The binder covers a patch of bacterial ketosteroid isomerase made up of an exposed loop with acidic residues along it, a neighboring group of hydrophobic side chains, and the helix near the C-terminus. Structures and binding effects here are all computed, and none has been measured.

Target: MARTAAELAFERHVAAIHSGNREAFLSNFAEDAIVEDPVGPSPLDPSGQGHHGRTAIAAFWDKVIGPGAVRFEIDRAYACGNEIANVGTIYNELPDTVGEIAAHGVFVYRVNLEGKLVSLKAYWDYETTMSGG

Starting antibody Fv: VH: DVQLQESGPSLVKPSQTLSLTCSVTGDLDFFNHLSWIRKFPGNRLEYMGYVLYSGKTYYNPSLKSRISITRDTSKNQYYLDLNSVTTEDTATYYCANFFLNYWGQGTLVTVSA VL: DIVLTQSPATLSVTPGNSVSLSCRASQSVGRKLHWYQQKSHESPRLLIKFASKSLSGIPSRFSGSGSGTDFTLSINSVETEDFGMYFCQQNEEKPPTFGGGTKLEIK

Predicted structure:
Amino acid sequence: MARTAAELAFERHVAAIHSGNREAFLSNFAEDAIVEDPVGPSPLDPSGQGHHGRTAIAAFWDKVIGPGAVRFEIDRAYACGNEIANVGTIYNELPDTVGEIAAHGVFVYRVNLEGKLVSLKAYWDYETTMSGG
Amino acid sequence: DVQLQESGPSLVKPSQTLSLTCSVTGDLDFFNHLSWIRKFPGNRLEYMGYVLYSGKTYYNPSLKSRISITRDTSKNQYYLDLNSVTTEDTATYYCANFFLNYWGQGTLVTVSA
Amino acid sequence: DIVLTQSPATLSVTPGNSVSLSCRASQSVGRKLHWYQQKSHESPRLLIKFASKSLSGIPSRFSGSGSGTDFTLSINSVETEDFGMYFCQQNEEKPPTFGGGTKLEIK
Repeated sequence: MARTAAELAFERHVAAIHSGNREAFLSNFAEDAIVEDPVGPSPLDPSGQGHHGRTAIAAFWDKVIGPGAVRFEIDRAYACGNEIANVGTIYNELPDTVGEIAAHGVFVYRVNLEGKLVSLKAYWDYETTMSGG
Repeated sequence: DVQLQESGPSLVKPSQTLSLTCSVTGDLDFFNHLSWIRKFPGNRLEYMGYVLYSGKTYYNPSLKSRISITRDTSKNQYYLDLNSVTTEDTATYYCANFFLNYWGQGTLVTVSA
Repeated sequence: DIVLTQSPATLSVTPGNSVSLSCRASQSVGRKLHWYQQKSHESPRLLIKFASKSLSGIPSRFSGSGSGTDFTLSINSVETEDFGMYFCQQNEEKPPTFGGGTKLEIK
């Protein structure tokens, strides 16, 4: 079976993150893409409106993703239309702290007709994750 | 760059409430959680508890009935209240971020009649 | 609570010599054992996280090893700025706990 555009976009996203490649990470997003990670209000996004556009997504990379050592452990994935929903855990070992974040949740990616990411919604519970859950 | 600074009385009488403030300058990183730790004479360290962004707390069971940790988001300040103190509560009190890599300077509190 | 036992309590060393500081946990903490330095009149400073991972800016003469219940902090060629207290800390189980400390002092 040929893989869908959403499956391929997710694979490029993971590869960019695992290799620490900021420019590859950003190039996978459409200009007007929105990243919500986690979805809703949180210390990472106090307004809960998401990170809109490549400039805001780059700032999120610089603060959260790039400095850390992020890895994905996906238990199940469901590709439907132009979307893929991933069930699993994203780990982030933070620089210069004793902390490792294990965000258990669902990570939904949506692509446009060119196969670029237009939406990333990461559903994980901030308070449970930070308390060791 | 984050700075943490403890303030409050240096002398408290037995049976009173010890009240300290931690003032935070800068962003505590994206977690905005704060811990209190104390160091007794003789260099023993004790983790006292934390408060999360939401106001949710954790308290060391050894202190559970006496301790309260709160925050004022508008002032970027965090508070420690320890009730019914005895001379055994004499210690240097530190605030630190949740992951214990940024610490305040510490403030010595002596409990004495 | 997980008890961390540090030994020796005091370690006297001539600068230039190497030392090892021990931390033993009352039950396994996996690799969630961290090392702090506290010099006179200063706050604790995190040196080593997760048993063996040095923080940025920490001199290479500091290294950590161990897992489970037995952990070691090694300082190769001690410098005068290294004297002070060293504490281990675990965060495998709440509450986080600290060892009793090792005082590193000039011989």

Numbering runs sequentially along each chain, and binder residues are labeled heavy or light. At the start, the target loop from E93 to E100 lies against the light chain and CDR-H3, while CDR-H1 reaches target L44, K63, V64, L94, Y126 and M130. Each candidate is made from the best design so far, the parent, and compared with it.

Heavy F99L with light N91H is predicted to diminish binding sharply. In the parent, heavy F99 lies against target L94, T97, V98 and G99, and light N91 hydrogen-bonds to the V98 backbone. The candidate has no reliable docked structure. A smaller leucine and a bulkier histidine could each disturb the fit around this loop, but their effects can't be separated.

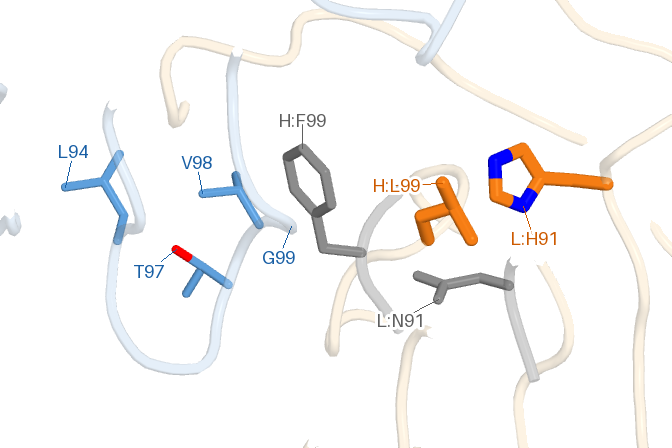
Heavy F99L and light N91H by target L94, T97, V98 and G99, with old side chains gray, new ones orange and target residues blue. Only one of the repeated predictions is pictured each time, with dashes for its possible hydrogen bonds; the discussion ignores those that don't recur across predictions.

Heavy F31S/L34W is computed to be strongly unfavorable, and the model cannot place it with confidence. Heavy F31 covers target L94, I101 and M130, whereas heavy L34 has no steady target contact. Putting a small polar serine against that hydrophobic surface is a plausible cause, though the tryptophan could also contribute.

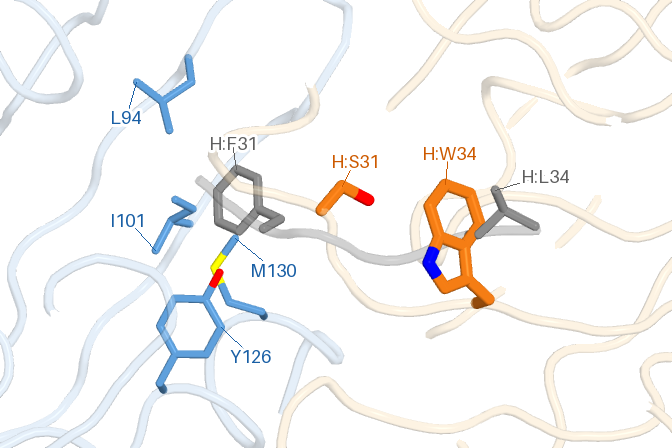
Heavy F31S/L34W with target L94, I101, Y126 and M130.

Light R31Y on its own is less likely to bind, by the model. The arginine forms a salt bridge with target E100, which a neutral tyrosine cannot replace. Losing the charge may be the reason, but the candidate's pose is too uncertain to tell.

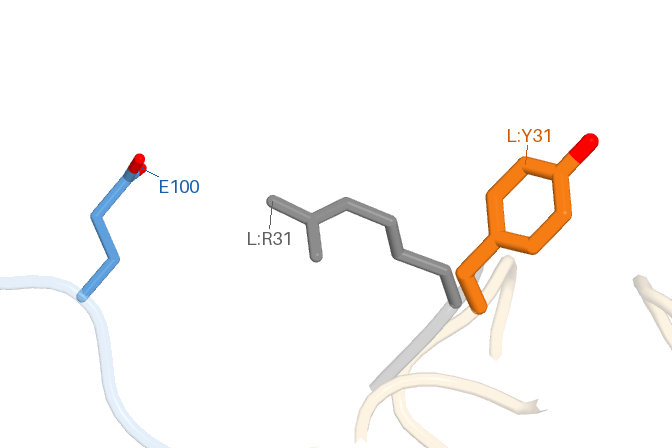
Light R31Y beside target E100.

Light K49R/K94Y is predicted to boost binding greatly, and it becomes the parent. Light R49, a framework residue, keeps the lysine's salt bridge to target E93 and its hydrogen bond to the L94 backbone. It gives up the T97 backbone bond and V98 contact, and lies along D96 and T97 instead. Light Y94 trades a hydrogen bond to the target S131 backbone for contact with G132, and heavy F31 picks up target L44. Arginine's broad, flat charged group may suit this acidic loop, although either mutation could be responsible for the gain.

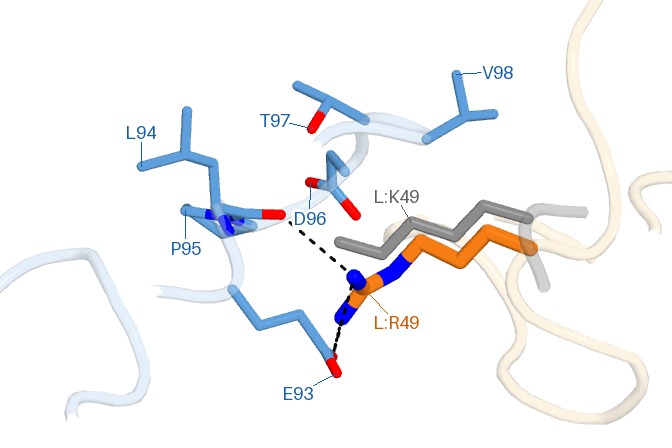
Light K49R against target residues E93 through V98.

Combining heavy N101W with light R49K is predicted to destabilize the complex severely, leaving no dependable pose. Heavy N101 hydrogen-bonds to the target D96 backbone and touches T97, and tryptophan is probably too large to do the same. The reversion also undoes the arginine's fit along the loop, but the starting design docks with lysine there, so suspicion falls more on the tryptophan.

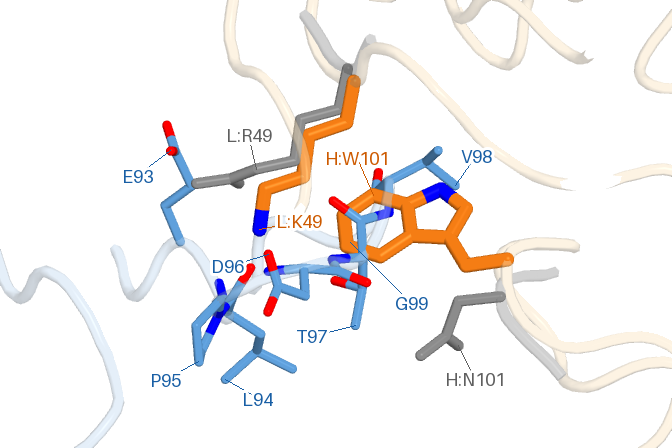
Light R49K and heavy N101W laid onto the parent's pose, near target E93 through G99.

Heavy F30Y/L34W together with light L55V/Y94K is computed to be favorable, and all four are carried forward. Heavy Y30 meets target L44, K63 and V64 just as the phenylalanine does, light V55 still touches target D96, and heavy W34 makes no steady contact. Light K94 regains its bond to the target S131 backbone. Meanwhile heavy F31, Y53 and F98 lose their respective contacts with target L44, P43 and M130, so the contacts don't explain the gain. We do learn that light Y94 is dispensable here and that heavy W34 can be accommodated, which points toward the serine in the earlier heavy F31S/L34W result.

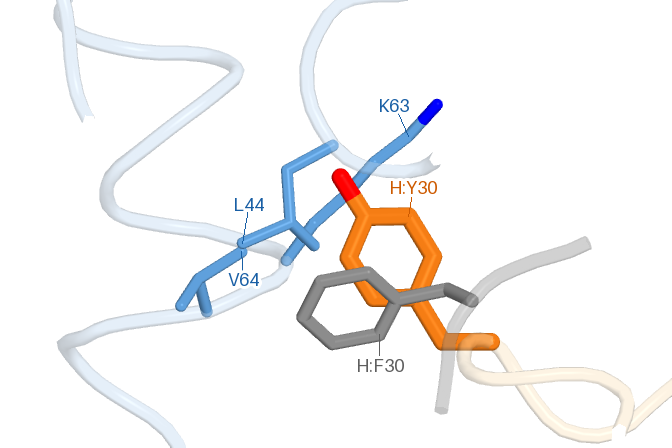
Heavy F30Y next to target L44, K63 and V64.

With heavy F31L, the design is more likely to bind, by the model, and this candidate takes over as parent. The leucine keeps contact with target L94 but lets go of I101 and M130. Across the interface, light R49 gains contact with target T97 and light F50 with G99. One reading is that a smaller hydrophobic side chain still covers L94 while letting the loop settle against the light chain.

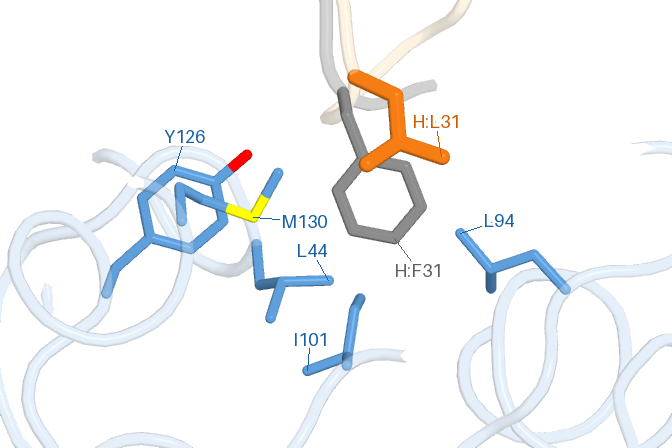
Heavy F31L among target L44, L94, I101, Y126 and M130.

A large drop in binding is predicted for heavy L52R with light H34S. In the parent, heavy L52 rests on target M130 and light H34 on target V98. The model finds no convincing arrangement for the candidate. One mutation brings a charge to a methionine and the other removes a ring from beside a valine, so either might spoil a nonpolar contact.

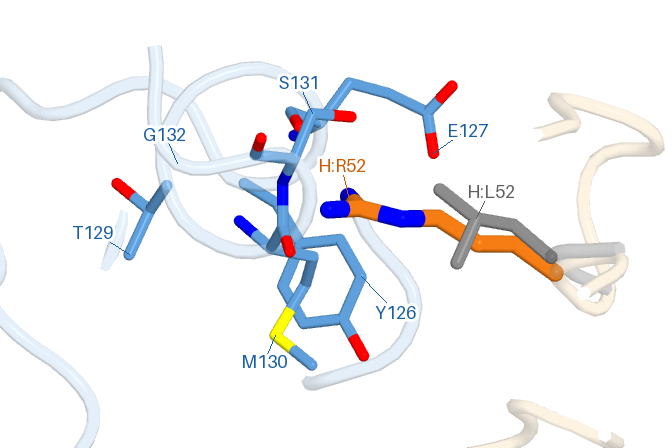
Heavy L52R laid onto the parent's pose, by target Y126, E127 and T129 through G132.

Heavy Y30T/Y50M is computed to be highly unfavorable. In the current parent, heavy Y30 spans target P43, L44, K63 and V64, and its backbone hydrogen-bonds to Y126. Threonine keeps only K63. Heavy L31 also loses target L94, and heavy H33 loses Y126. Heavy M50 touches target S131, which the tyrosine only grazes, and there are new contacts with target P43, E127 and M130, but these don't compensate. Removing the ring at heavy 30 probably loosens CDR-H1 as a whole, though that mutation isn't tested alone.

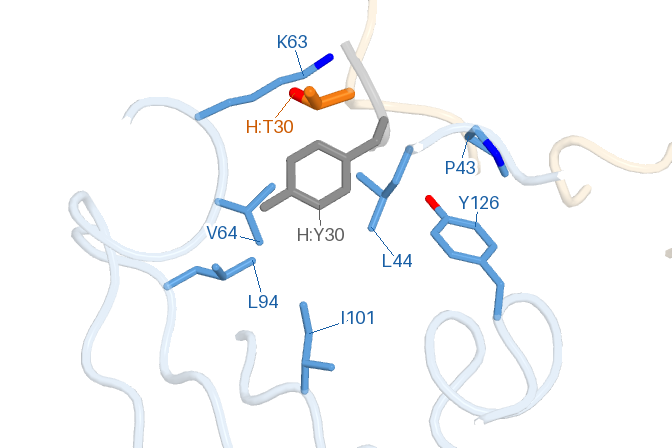
Heavy Y30T with target P43, L44, K63, V64, L94, I101 and Y126.

The single mutation heavy L31E is predicted to destabilize the complex substantially. Glutamate makes no steady contact where leucine touches target L94. Heavy H33 gains target M130, but the hydrogen bonds from heavy Y30 to target Y126 and from heavy N101 to the D96 backbone both disappear. A carboxylate is costly to bury against hydrophobic residues, so this position appears to need a nonpolar side chain.

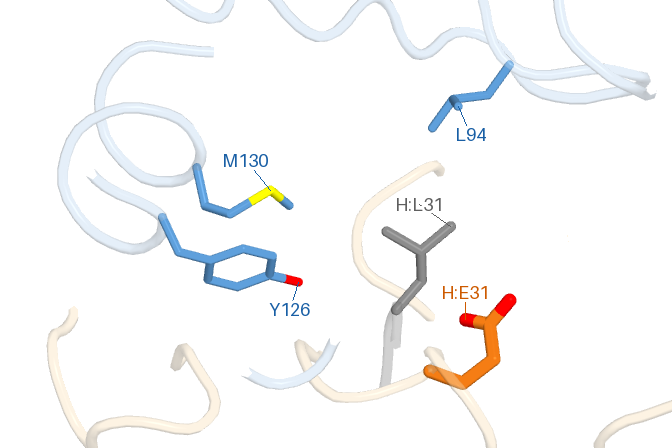
Heavy L31E near target L94, Y126 and M130.

Heavy K56R plus light R49K/K53R/V55A is predicted to diminish binding. Heavy R56 keeps the hydrogen bond to target S131. Light K49 and R53 both still form salt bridges with target E93, but position 49 loses the L94 backbone bond and its contacts with D96 and T97, and position 53 no longer packs against E93. Light A55 hardly reaches target D96. Heavy N101 gains contact with that aspartate, while light R31 loses target E100 and light F50 loses G99. Every charge is conserved, which suggests that close fit along the loop matters as well.

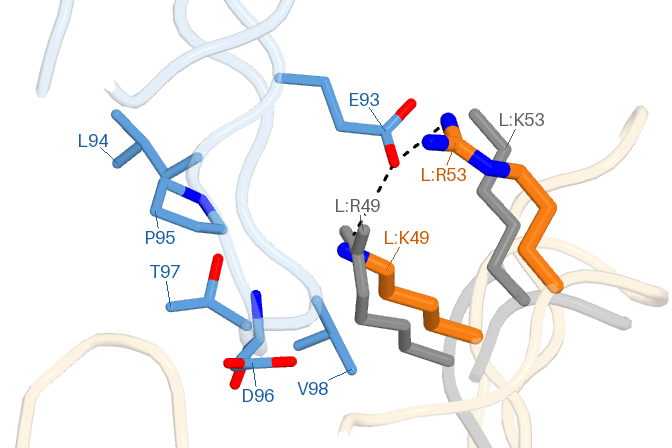
Light R49K/K53R along target E93 through V98.

Heavy Y30R with light R49W is far less likely to bind, by the model, and its position on the target is unresolved. Arginine replaces the ring covering target P43, L44 and V64 and brings a positive charge near K63. Tryptophan removes the salt bridge to target E93 and adds bulk beside the loop. Either could account for the loss.

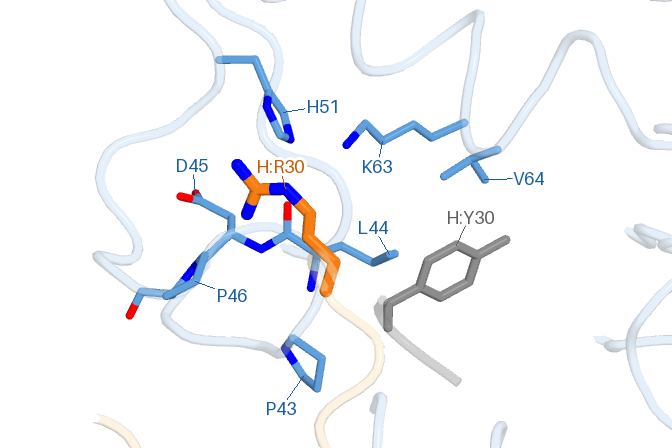
Heavy Y30R near target P43 through P46, H51, K63 and V64.

For heavy L31M with light R49H, the computed effect is again very unfavorable, with no trustworthy pose. Methionine is a fairly conservative replacement for the leucine on target L94. Histidine is shorter than arginine and mostly neutral, so it would struggle to hold both target E93 and the L94 backbone. That makes it the likelier cause, though the methionine isn't cleared.

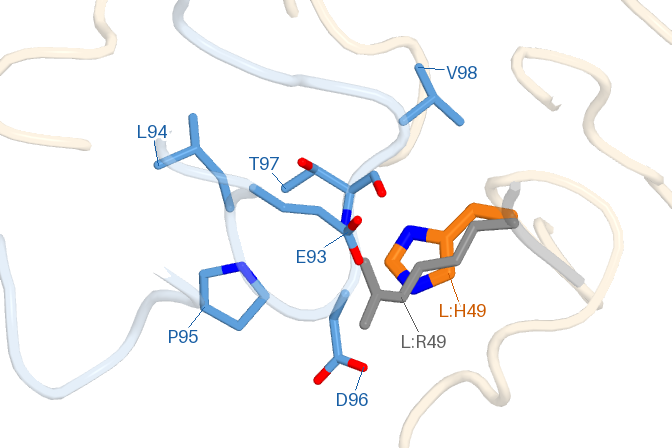
Light R49H laid onto the parent's pose, beside target E93 through V98.

Heavy H33Y is predicted to destabilize the complex. Locally it looks fine, since tyrosine keeps the hydrogen bond and packing with target Y126 and adds M130, while heavy Y53 gains target P43. However, heavy K56 loses its bond to target S131 and light R31 its salt bridge to E100. The larger ring may shift the whole Fv slightly, at a cost the added packing doesn't repay.

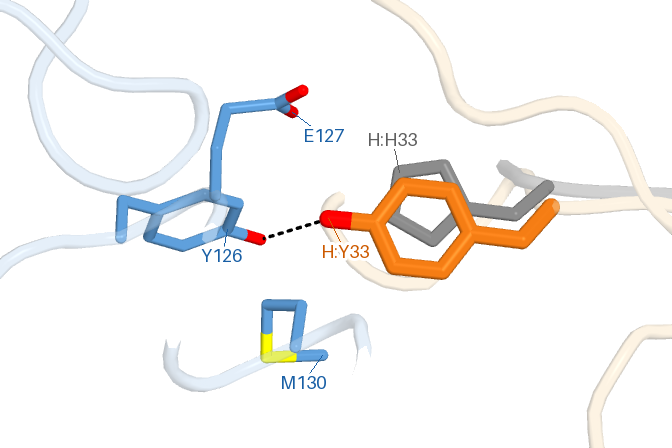
Heavy H33Y with target Y126, E127 and M130.

Heavy K56G leaves predicted binding about the same, so the parent stays. The hydrogen bond to target S131 goes, glycine only brushes E127, and heavy H33 gains target M130. Light R31 loses its salt bridges to target E93 and E100, but also escapes the like charge of R71. These changes may offset one another, and they caution against blaming the heavy H33Y result on the lost polar contacts alone.

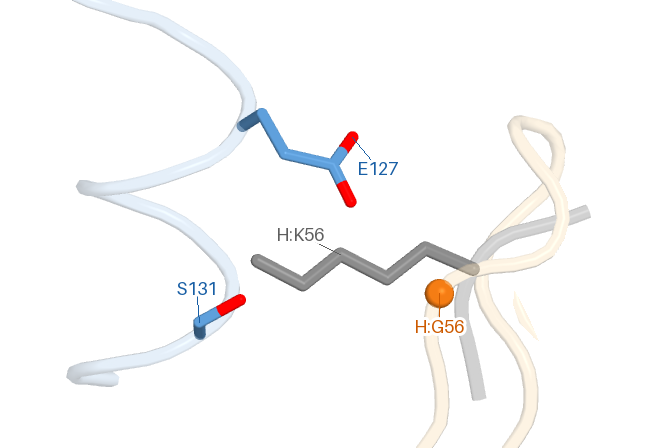
Heavy K56G near target E127 and S131.

The best design overall carries heavy F30Y/F31L/L34W and light K49R/L55V. It has a confidently modelled interface and is predicted to bind far better than the start.

Final sequences: VH: DVQLQESGPSLVKPSQTLSLTCSVTGDLDYLNHWSWIRKFPGNRLEYMGYVLYSGKTYYNPSLKSRISITRDTSKNQYYLDLNSVTTEDTATYYCANFFLNYWGQGTLVTVSA VL: DIVLTQSPATLSVTPGNSVSLSCRASQSVGRKLHWYQQKSHESPRLLIRFASKSVSGIPSRFSGSGSGTDFTLSINSVETEDFGMYFCQQNEEKPPTFGGGTKLEIK

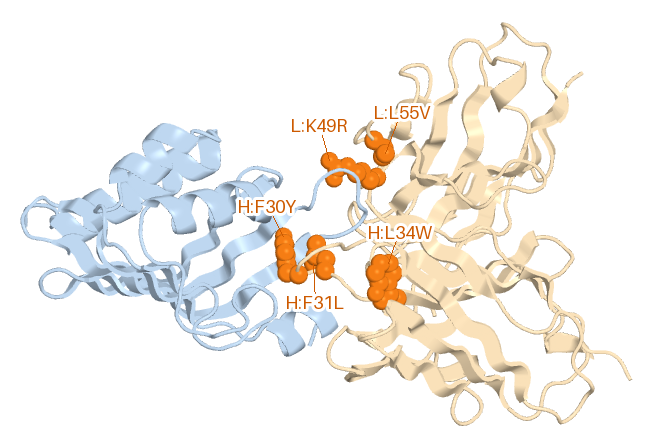
The final complex, with the target pale blue, the binder pale orange and side chains that differ from the start as orange spheres.

For this target, the predictions favor a close, positively charged partner for the acidic loop. That means arginine at light 49, reaching target E93 and the L94 backbone, supported by light K53 and R31. They also favor keeping heavy F99 and light H34 around target V98, and the asparagines at heavy 101 and light 91 on the loop backbone, although these four are only tested alongside other mutations.

On the hydrophobic side, the preferred pattern is an aromatic ring at heavy 30 over target L44 and V64, leucine at heavy 31 on L94, histidine at heavy 33 on Y126, and leucine at heavy 52 on M130. Heavy 56, at the rim, tolerates losing its side chain. By the model, the things to avoid are charged or small polar residues on the hydrophobic patch, extra bulk at heavy 33 or 101, and aromatic replacements for the arginines facing the acidic loop.